# Swaps in a nanobody against a DUF6894 domain-containing protein

Target, a DUF6894 domain-containing protein: MPRFFFHIRTRDGQLLKDPEGQECANLQVVEDDAMASAKEILAEGLLAGKPLLTGNSFEIFDERDVLVLEFPFSRAAEKPGARP

Starting nanobody, numbered sequentially along the chain: EVQLVESGGGVVQPGGSLRLSCAASGFTISKYAMYWYRQAAGIERELIASITSRGSTNYVDSVKGRFTISRDNSENTMYLQMNSLRAEDTGLYYCARLLLPGRGFTGPNPEDLLYWGQGTLVTVSS

Modelled complex:
């Protein structure tokens, strides 16, 4: 199963690397996991008093170190189906 | 409510050992990456050790071979075994949990993404 690395680009521009990665069957699973993970981070952040986490994003790379998906955390704060 | 309580700090001679504990409540410790940080006076917090949800460990060079991070899932507790302590190891030691389950991160300090404990003081006497 392909492995993808869910790095986090912080709102101040730092890159936090995912050293382990995660096996996902395809890019749809990657995007679904990114959405679920971002929702959890934002919810946990509100509970911890960290309201600015929407400025972060995932930068997701494959095993060849190719960026395959960029996922802003702000997408996890949007209503379902409210695409531009 | 998520809580992290550090204990086991104290005063120790150079060359001595201490074991720090981080008791977790409100979550299952094995589902999250966990971290030890330390803060010496006048310095920003420094990541010193990490353990991923899968049990992989990482250490900064200054503590490799002297410190060991571990956890006991049945007690929901993480530990830091500190051997061969030096004066420069003096500081306030914090445990921390990543907000996101199932992953850990390396690189620049991820402070905005962590729940923090209150710290336990380690003093290595001269």
């Amino acid at each position: 199963m392909p492995r993808f690395f869910f790095h986090i680009r912080t709102r101040d521009g730092q890159l936090l690397k995912d050293p382990e990665g995660q096996e996902c069957a395809n890019l749809q699973v990657v995007e679904d996991d990114a959405m679920a993970s971002a929702k959890e981070i934002l919810a946990e952040g509100l509970l911890a008093g960290k309201p600015l986490l929407t400025g972060n994003s995932f930068e997701i790379f494959d095993e060849r170190d190719v960026l395959v998906l960029e996922f802003p955390f702000s997408r996890a704060a949007e209503k379902p189906g409210a695409r531009p | 409510e998520v809580q992290l309580v550090e204990s086991g700090g104290g005063v120790v001679q150079p060359g001595g050992s201490l074991r720090l504990s981080c008791a977790a409540s409100g979550f299952t410790i094995s589902k999250y990456a966990m971290y030890w940080y330390r803060q010496a006076a006048g310095i920003e917090r420094e990541l010193i050790a990490s353990i991923t949800s899968r049990g992989s460990t990482n250490y900064v060079d200054s503590v490799k071979g002297r410190f060991t991070i571990s956890r006991d899932n049945s007690e929901n507790t993480m530990y830091l075994q500190m051997n061969s302590l030096r004066a420069e190891d003096t500081g306030l030691y914090y445990c921390a949990r990543l907000l996101l389950p199932g992953r850990g991160f390396t690189g620049p300090n991820p402070e905005d993404l962590l729940y923090w404990g209150q710290g336990t003081l380690v003093t290595v006497s001269s």

All structures and binding outcomes here were computed, and none was measured experimentally.

## Round 1: Y32H+T106R

Y32H+T106R was compared with the parent (the best design so far, initially the starting nanobody), and its predicted binding was worse. In CDR1, Y32 had made no consistent contact. In CDR3, T106 had formed a backbone-to-backbone hydrogen bond with target K17 and rested against target P19. The variant could not be placed reliably, so neither swap could be singled out.

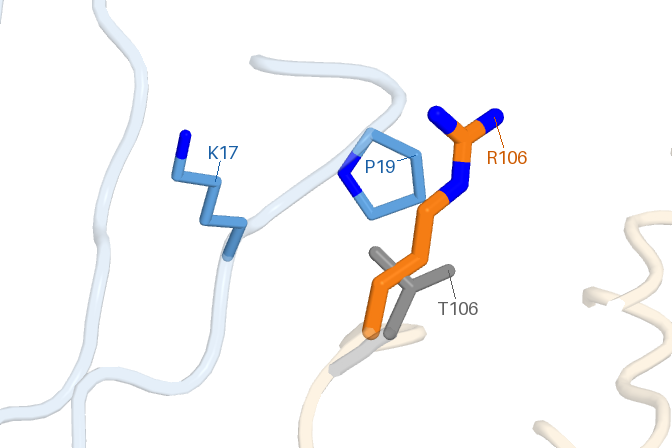
T106R beside target K17 and P19, with the old side chain gray, the new one orange and target residues blue. Dashes in these pictures mark polar contacts in a single prediction; the text goes by what most predictions agree on, which may be fewer bonds.

## Round 2: F105M+Y115P

With F105M+Y115P in CDR3, predicted binding went down. F105 had lain against target I8, L16, K17 and D18, while Y115 had hydrogen-bonded to target E44 and touched target A48. No dependable binding geometry emerged. Proline lacks tyrosine's hydroxyl and constrains the backbone, which may have unsettled the end of the loop, but its effect was not separated from methionine's.

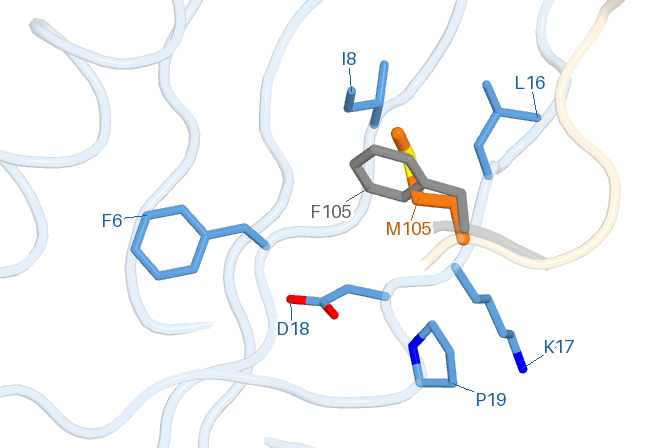
F105M among target I8, L16, K17 and D18.

## Round 3: R54Y+D112R

In a word, the prediction for R54Y+D112R was worse. R54 in CDR2 had formed a salt bridge with target E20, near the like-charged target R3, and D112 in CDR3 had paired with target R11. The variant's placement was uncertain. Removing the charge partners of both E20 and R11, and putting another arginine near the latter, plausibly contributed.

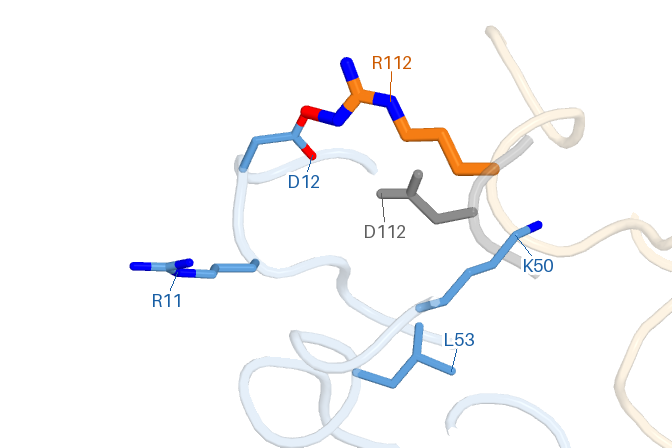
D112R with target R11, D12, K50 and L53.

## Round 4: P108V

Against the parent, P108V likely tied on predicted binding. Proline at this CDR3 position had leaned on target Q14, and valine, also small and nonpolar, did the same. Elsewhere, binder Y115 lost its hydrogen bond to the backbone of target E44 at no evident cost. The proline ring appeared dispensable, but the swap was not kept.

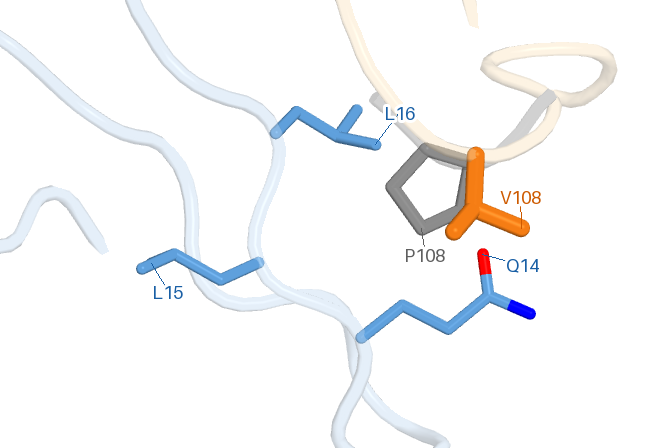
P108V next to target Q14, L15 and L16.

## Round 5: S56Y+L114W

S56Y+L114W was weighed against the parent, and its modeled binding was judged worse. S56 in CDR2 had only grazed target E20, and L114 in CDR3 had hydrogen-bonded to target K50 through its backbone. Both swaps added aromatic bulk, but without a trustworthy model of the complex, the contacts did not explain the loss.

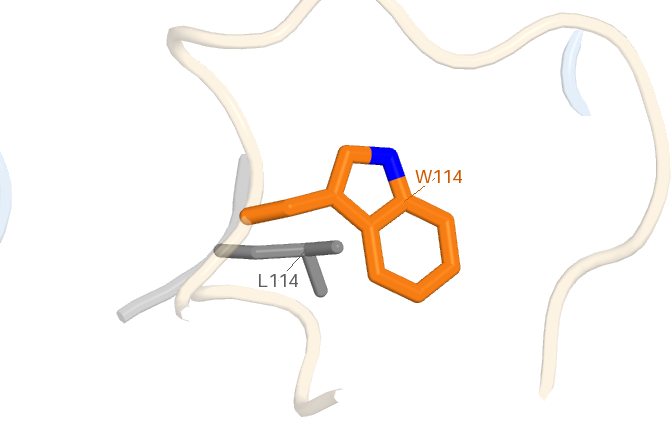
L114W, with no target residue near enough to be drawn.

## Round 6: R97K+L100V

After R97K+L100V in CDR3, expected binding stayed about level, and the parent was retained. Lysine preserved the salt bridge to target E44, suggesting that either positive side chain could serve. The shorter valine still reached target I41 but no longer target S37. Binder R54 gained a hydrogen bond to the backbone of target G21, while binder Y115 lost its hydrogen bonds to target E44 and its contact with target A48.

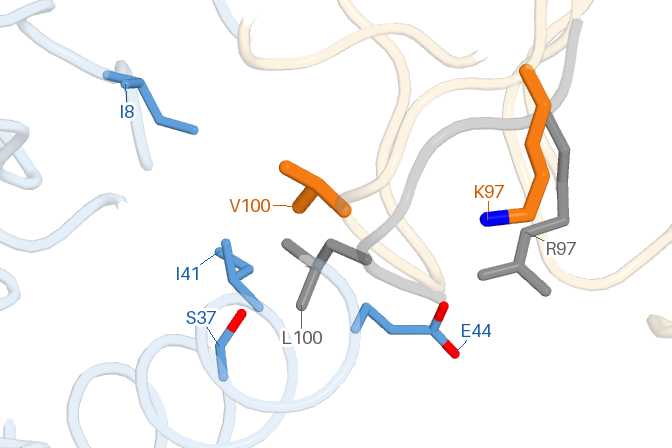
R97K+L100V facing target I8, S37, I41 and E44.

## Round 7: T106E+L113K

The computed verdict on T106E+L113K came down to one word: worse. Within CDR3, T106 had run alongside target K17 and P19, and L113 had sat against target I8. The variant found no well-defined position. Burying a charged lysine beside isoleucine would be costly, which offered one explanation, although this round could not exclude the glutamate.

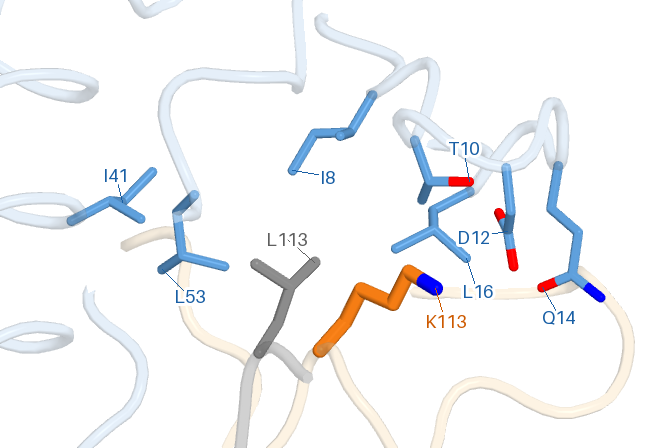
L113K near target I8, L16, I41 and L53.

## Round 8: F105A+L114G

F105A+L114G likely lost to the parent on modeled binding, and no reliable complex was obtained. Alanine removed the CDR3 ring that had covered target I8 and L16. Glycine could in principle keep L114's backbone hydrogen bond to target K50, but would make the loop more flexible. Either reduced packing or a looser loop could have been responsible.

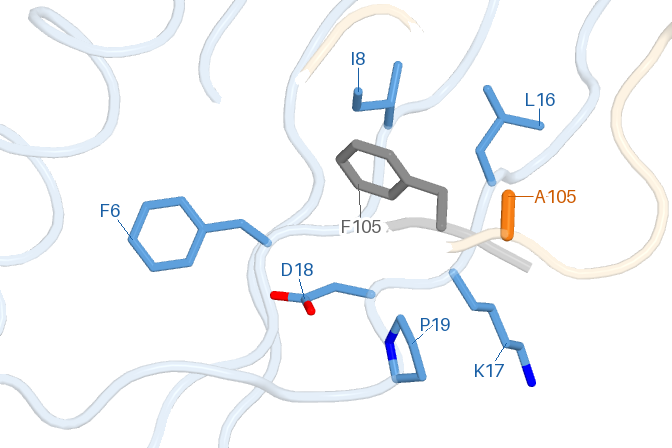
F105A opposite target F6, I8, L16 and D18.

## Round 9: R97D+E111D

When R97D+E111D was assessed against the parent, its predicted binding came out worse. In CDR3, R97 had formed a salt bridge with target E44, and the backbone of E111 had bonded to target K50. The new contacts could not be read with confidence. Reversing the charge opposite target E44 seemed a likelier cause than shortening an acidic side chain, though neither swap was tested alone.

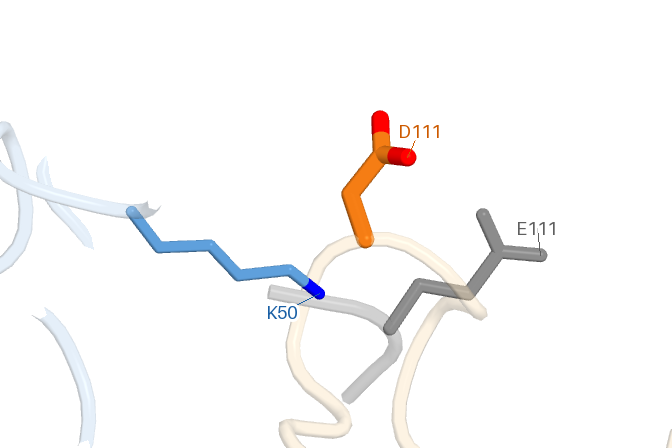
E111D beside target K50.

## Round 10: L99D+F105R

Making L99D+F105R in CDR3 lowered predicted binding. L99 had rested on target E44, and F105 on the patch around target I8 and L16. The variant's binding mode remained unresolved. Aspartate may have been repelled by the target glutamate, and arginine may have been poorly suited to a partly hydrophobic site.

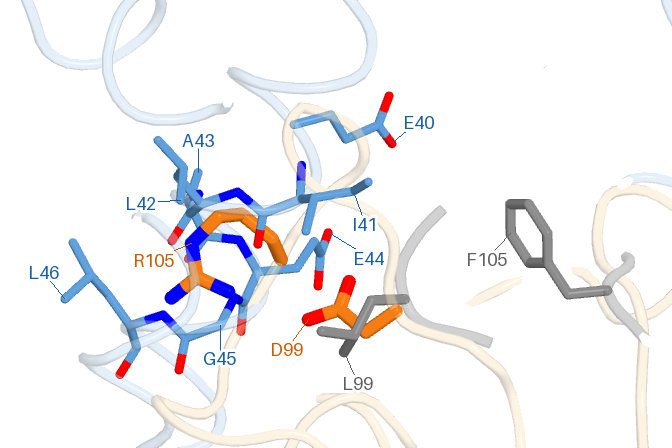
The L99D+F105R variant laid onto the parent's pose, with target residues E40 through L46.

## Round 11: L113Y

Summed up in a word, L113Y was predicted to be worse. The CDR3 leucine had touched target I8, and with tyrosine there the nanobody had no convincing placement. Because this swap came alone, the loss belonged to position 113. One possible reason was that the polar hydroxyl found no suitable partner in largely nonpolar surroundings.

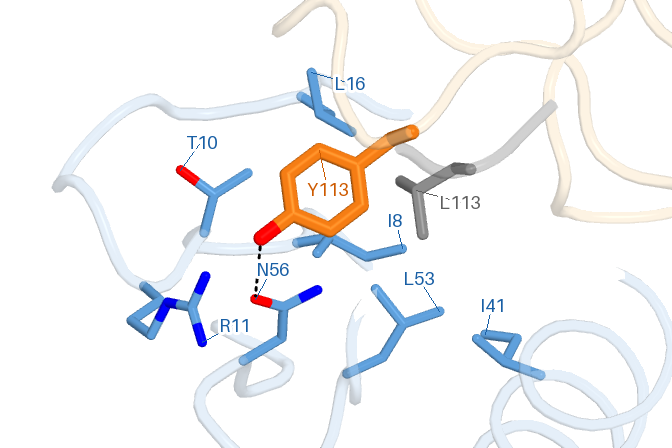
L113Y among target I8, L16, I41, L53 and N56.

## Round 12: L99Y+R103V

Set against the parent, L99Y+R103V likely fell behind on computed binding. In CDR3, L99 had contacted target E44. R103 had lain against target F6, hydrogen-bonded to target Q22 and S37, and formed a salt bridge with target D33. Valine could supply none of those polar interactions, making it the natural suspect, but the complex was too uncertain to rule out the tyrosine.

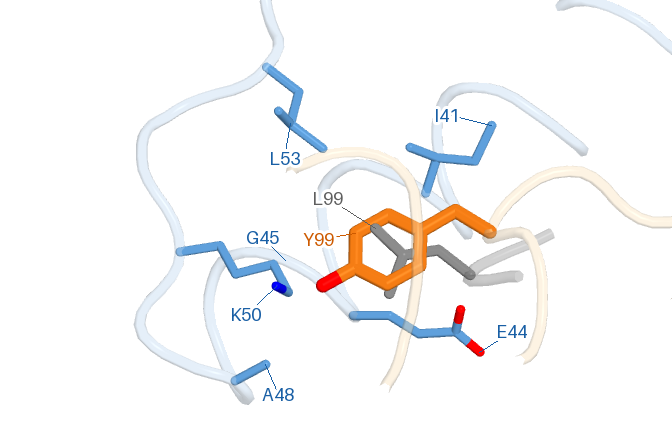
L99Y near target I41, E44, G45 and A48.

## Round 13: F105L+Y115W

F105L+Y115W was compared with the parent, and its predicted binding was better. In CDR3, L105 kept phenylalanine's contacts with target I8, L16 and D18, giving up only target K17. W115 lacked tyrosine's hydrogen bonds to target E44 in this model, but covered target L47 as well as A48.

The broader ring may have buried more of that nonpolar stretch of helix, while leucine appeared sufficient at 105. The gain could not be divided between the swaps, and both were carried forward in the new parent.

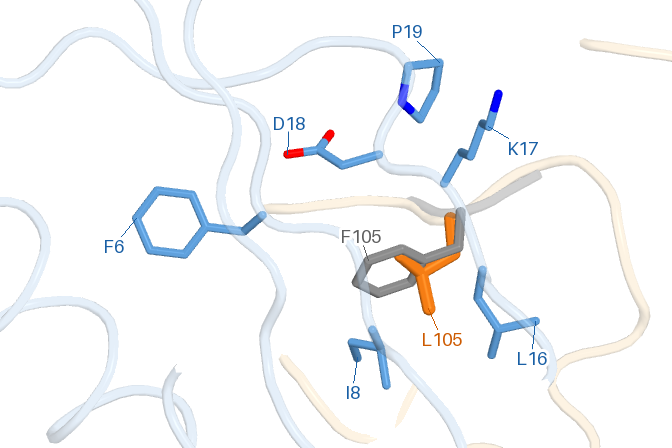
F105L with target I8, L16, K17 and D18.

## Round 14: L100Y+L105R

With L100Y+L105R in CDR3, modeled binding dropped, and neither swap was kept. Y100 retained leucine's contact with target I41 and traded target S37 for I8. R105 still touched target L16 and D18 and hydrogen-bonded to the backbone of target F6, but left target I8.

Binder R103 lost its salt bridge to target D33 and its hydrogen bond to target S37. It now lay against target E20, where binder T52 lost its packing, and binder P110 picked up target L16. A new positive charge so near R103 may have disturbed its polar network.

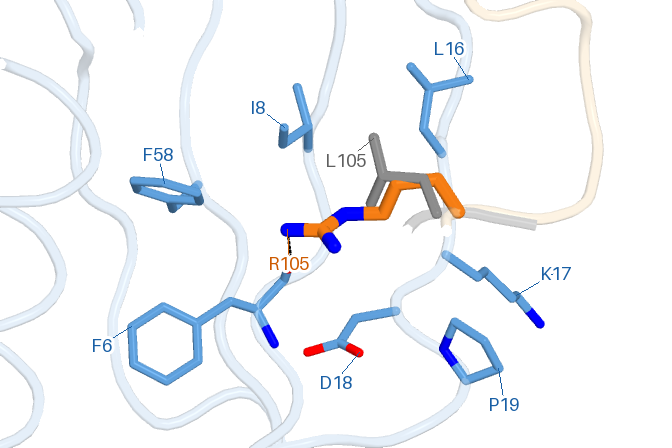
L105R near target F6, I8, L16 and D18.

## Round 15: L100Y+L113F

For L100Y+L113F, the one-word prediction was better. Y100 again met target I8 and I41 in place of S37 and I41. Where L113 had reached only target I8, F113 spanned target I8, L16, I41, L53 and N56. Binder R103 also gained contact with target D18.

The two CDR3 rings seemed to fill a hydrophobic area between the target's strands and helix, and both joined the parent. Neither was isolated, but Y100's presence here pointed to L105R as the likelier liability in round 14.

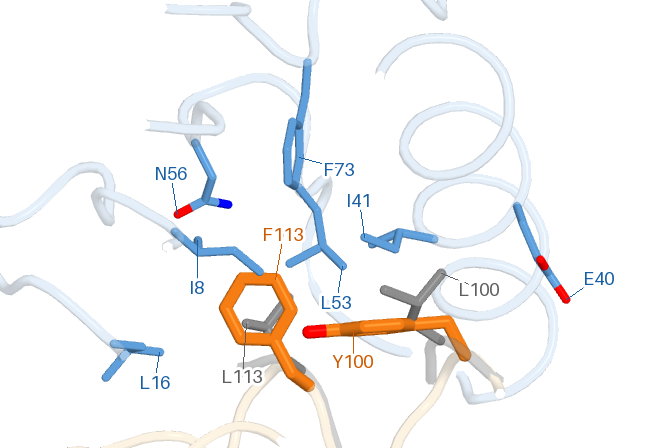
L100Y+L113F among target I8, L16, I41, L53 and N56.

## Round 16: P101K

Against the parent, P101K likely won on predicted binding. The CDR3 proline had simply rested on target E40. Lysine formed a salt bridge with that glutamate and also hydrogen-bonded to it through the backbone, while binder Y100 gained contact with the same residue. The benefit probably came from supplying both a complementary charge and a backbone NH, which proline lacks. K101 was carried forward.

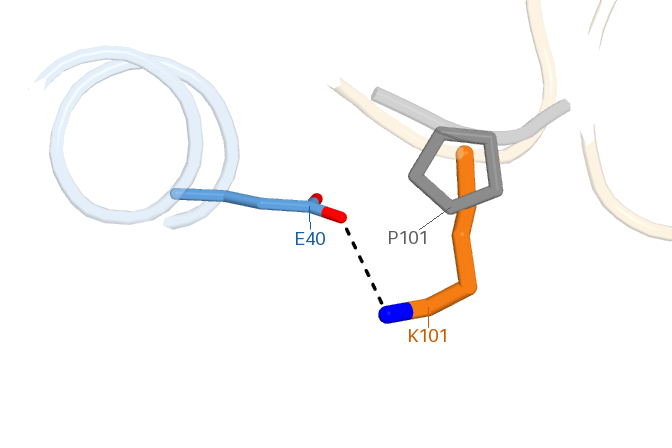
P101K beside target E40.

## Round 17: T106E

T106E was assessed against the parent, and its computed binding was judged about equivalent, so threonine stayed. In CDR3, glutamate kept the backbone-to-backbone hydrogen bond with target K17 and the contact with target P19, losing only threonine's additional bond to the K17 backbone. The position apparently worked mostly through its main chain. This also implicated L113K in round 7, albeit on a different parent.

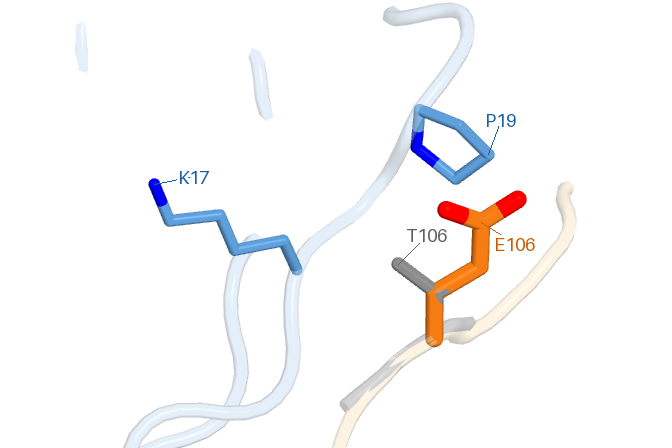
T106E alongside target K17 and P19.

## Round 18: R54K

Making R54K in CDR2 left predicted binding about where it was. Like arginine in this parent, lysine lay against target E20 and close to the positive target R3. Unchanged charge and contacts probably accounted for the tie, and the swap was not adopted.

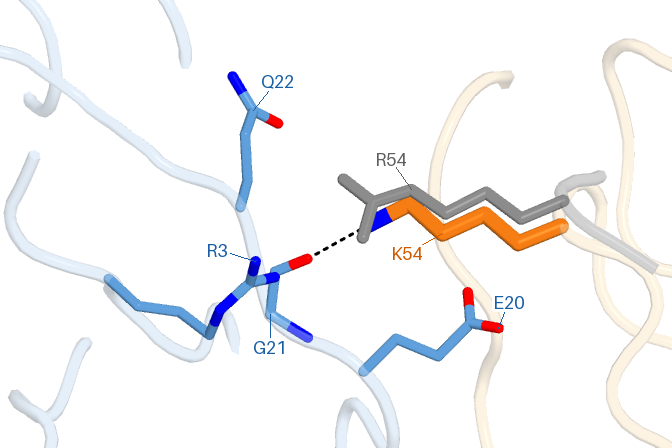
R54K with target R3, E20, G21 and Q22.

## Round 19: F113Y+L114D

Put briefly, F113Y+L114D was predicted to be far worse, and the parent stood. In CDR3, F113 had nestled among target I8, L16, I41, L53 and N56, and L114's backbone had bonded to target K50. No credible arrangement emerged for the variant. As in round 11, a hydroxyl at 113 may have been hard to accommodate, though the neighboring aspartate could have added to the damage.

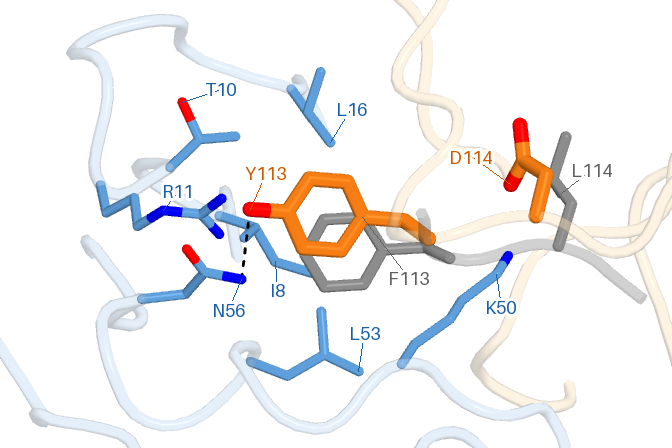
F113Y+L114D near target I8, L16, K50, L53 and N56.

## The best design

The best design came from round 16 and carried L100Y+P101K+F105L+L113F+Y115W, all in CDR3. Its predicted binding was far better than the starting nanobody's, and its interface was modeled with moderate confidence.

Final sequence: EVQLVESGGGVVQPGGSLRLSCAASGFTISKYAMYWYRQAAGIERELIASITSRGSTNYVDSVKGRFTISRDNSENTMYLQMNSLRAEDTGLYYCARLLYKGRGLTGPNPEDFLWWGQGTLVTVSS

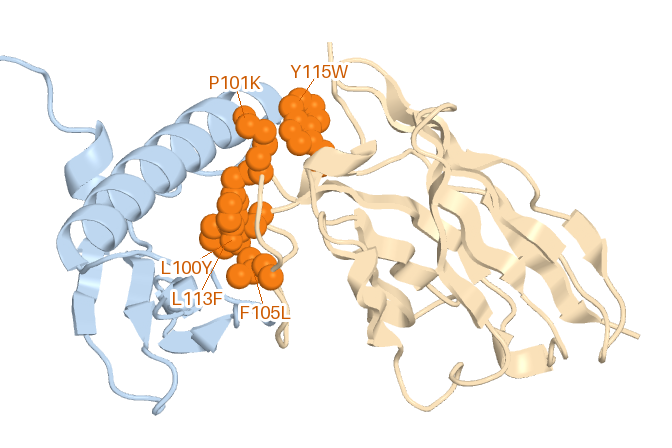
The final complex, with the target pale blue, the binder pale orange and the side chains that differ from the start as orange spheres.

## What the target wanted from a binder

The predictions favored a CDR3 that covered the hydrophobic surface formed by target I8, L16, I41 and L53. The best combination placed phenylalanine at binder position 113, tyrosine at 100 and leucine at 105. Tryptophan at 115 extended the coverage to target L47 and A48 and, in the final model, hydrogen-bonded to target E44. These swaps arrived in pairs, so their individual shares remained uncertain.

Along the acidic target helix, the models favored positive side chains: lysine at binder 101 for target E40, the only gain traced to a single swap, and arginine or lysine at binder 97 for target E44. Binder R103 supplied hydrogen bonds to target Q22 and S37, and binder T52 one to target E20. Backbone bonds tied binder 106 to target K17, and binder 111 and 114 to target K50. There was some latitude, since R54K, T106E and P108V each made little predicted difference.

The predictions argued most directly against tyrosine at binder 113. Paired swaps also suggested avoiding positive charge at 105 or 113, acidic residues at 97 or 99, proline at 115, and loss of R103. Every variant that replaced binder L114 also fared worse, so keeping leucine there was the safer choice, even though its modeled contact ran through the backbone.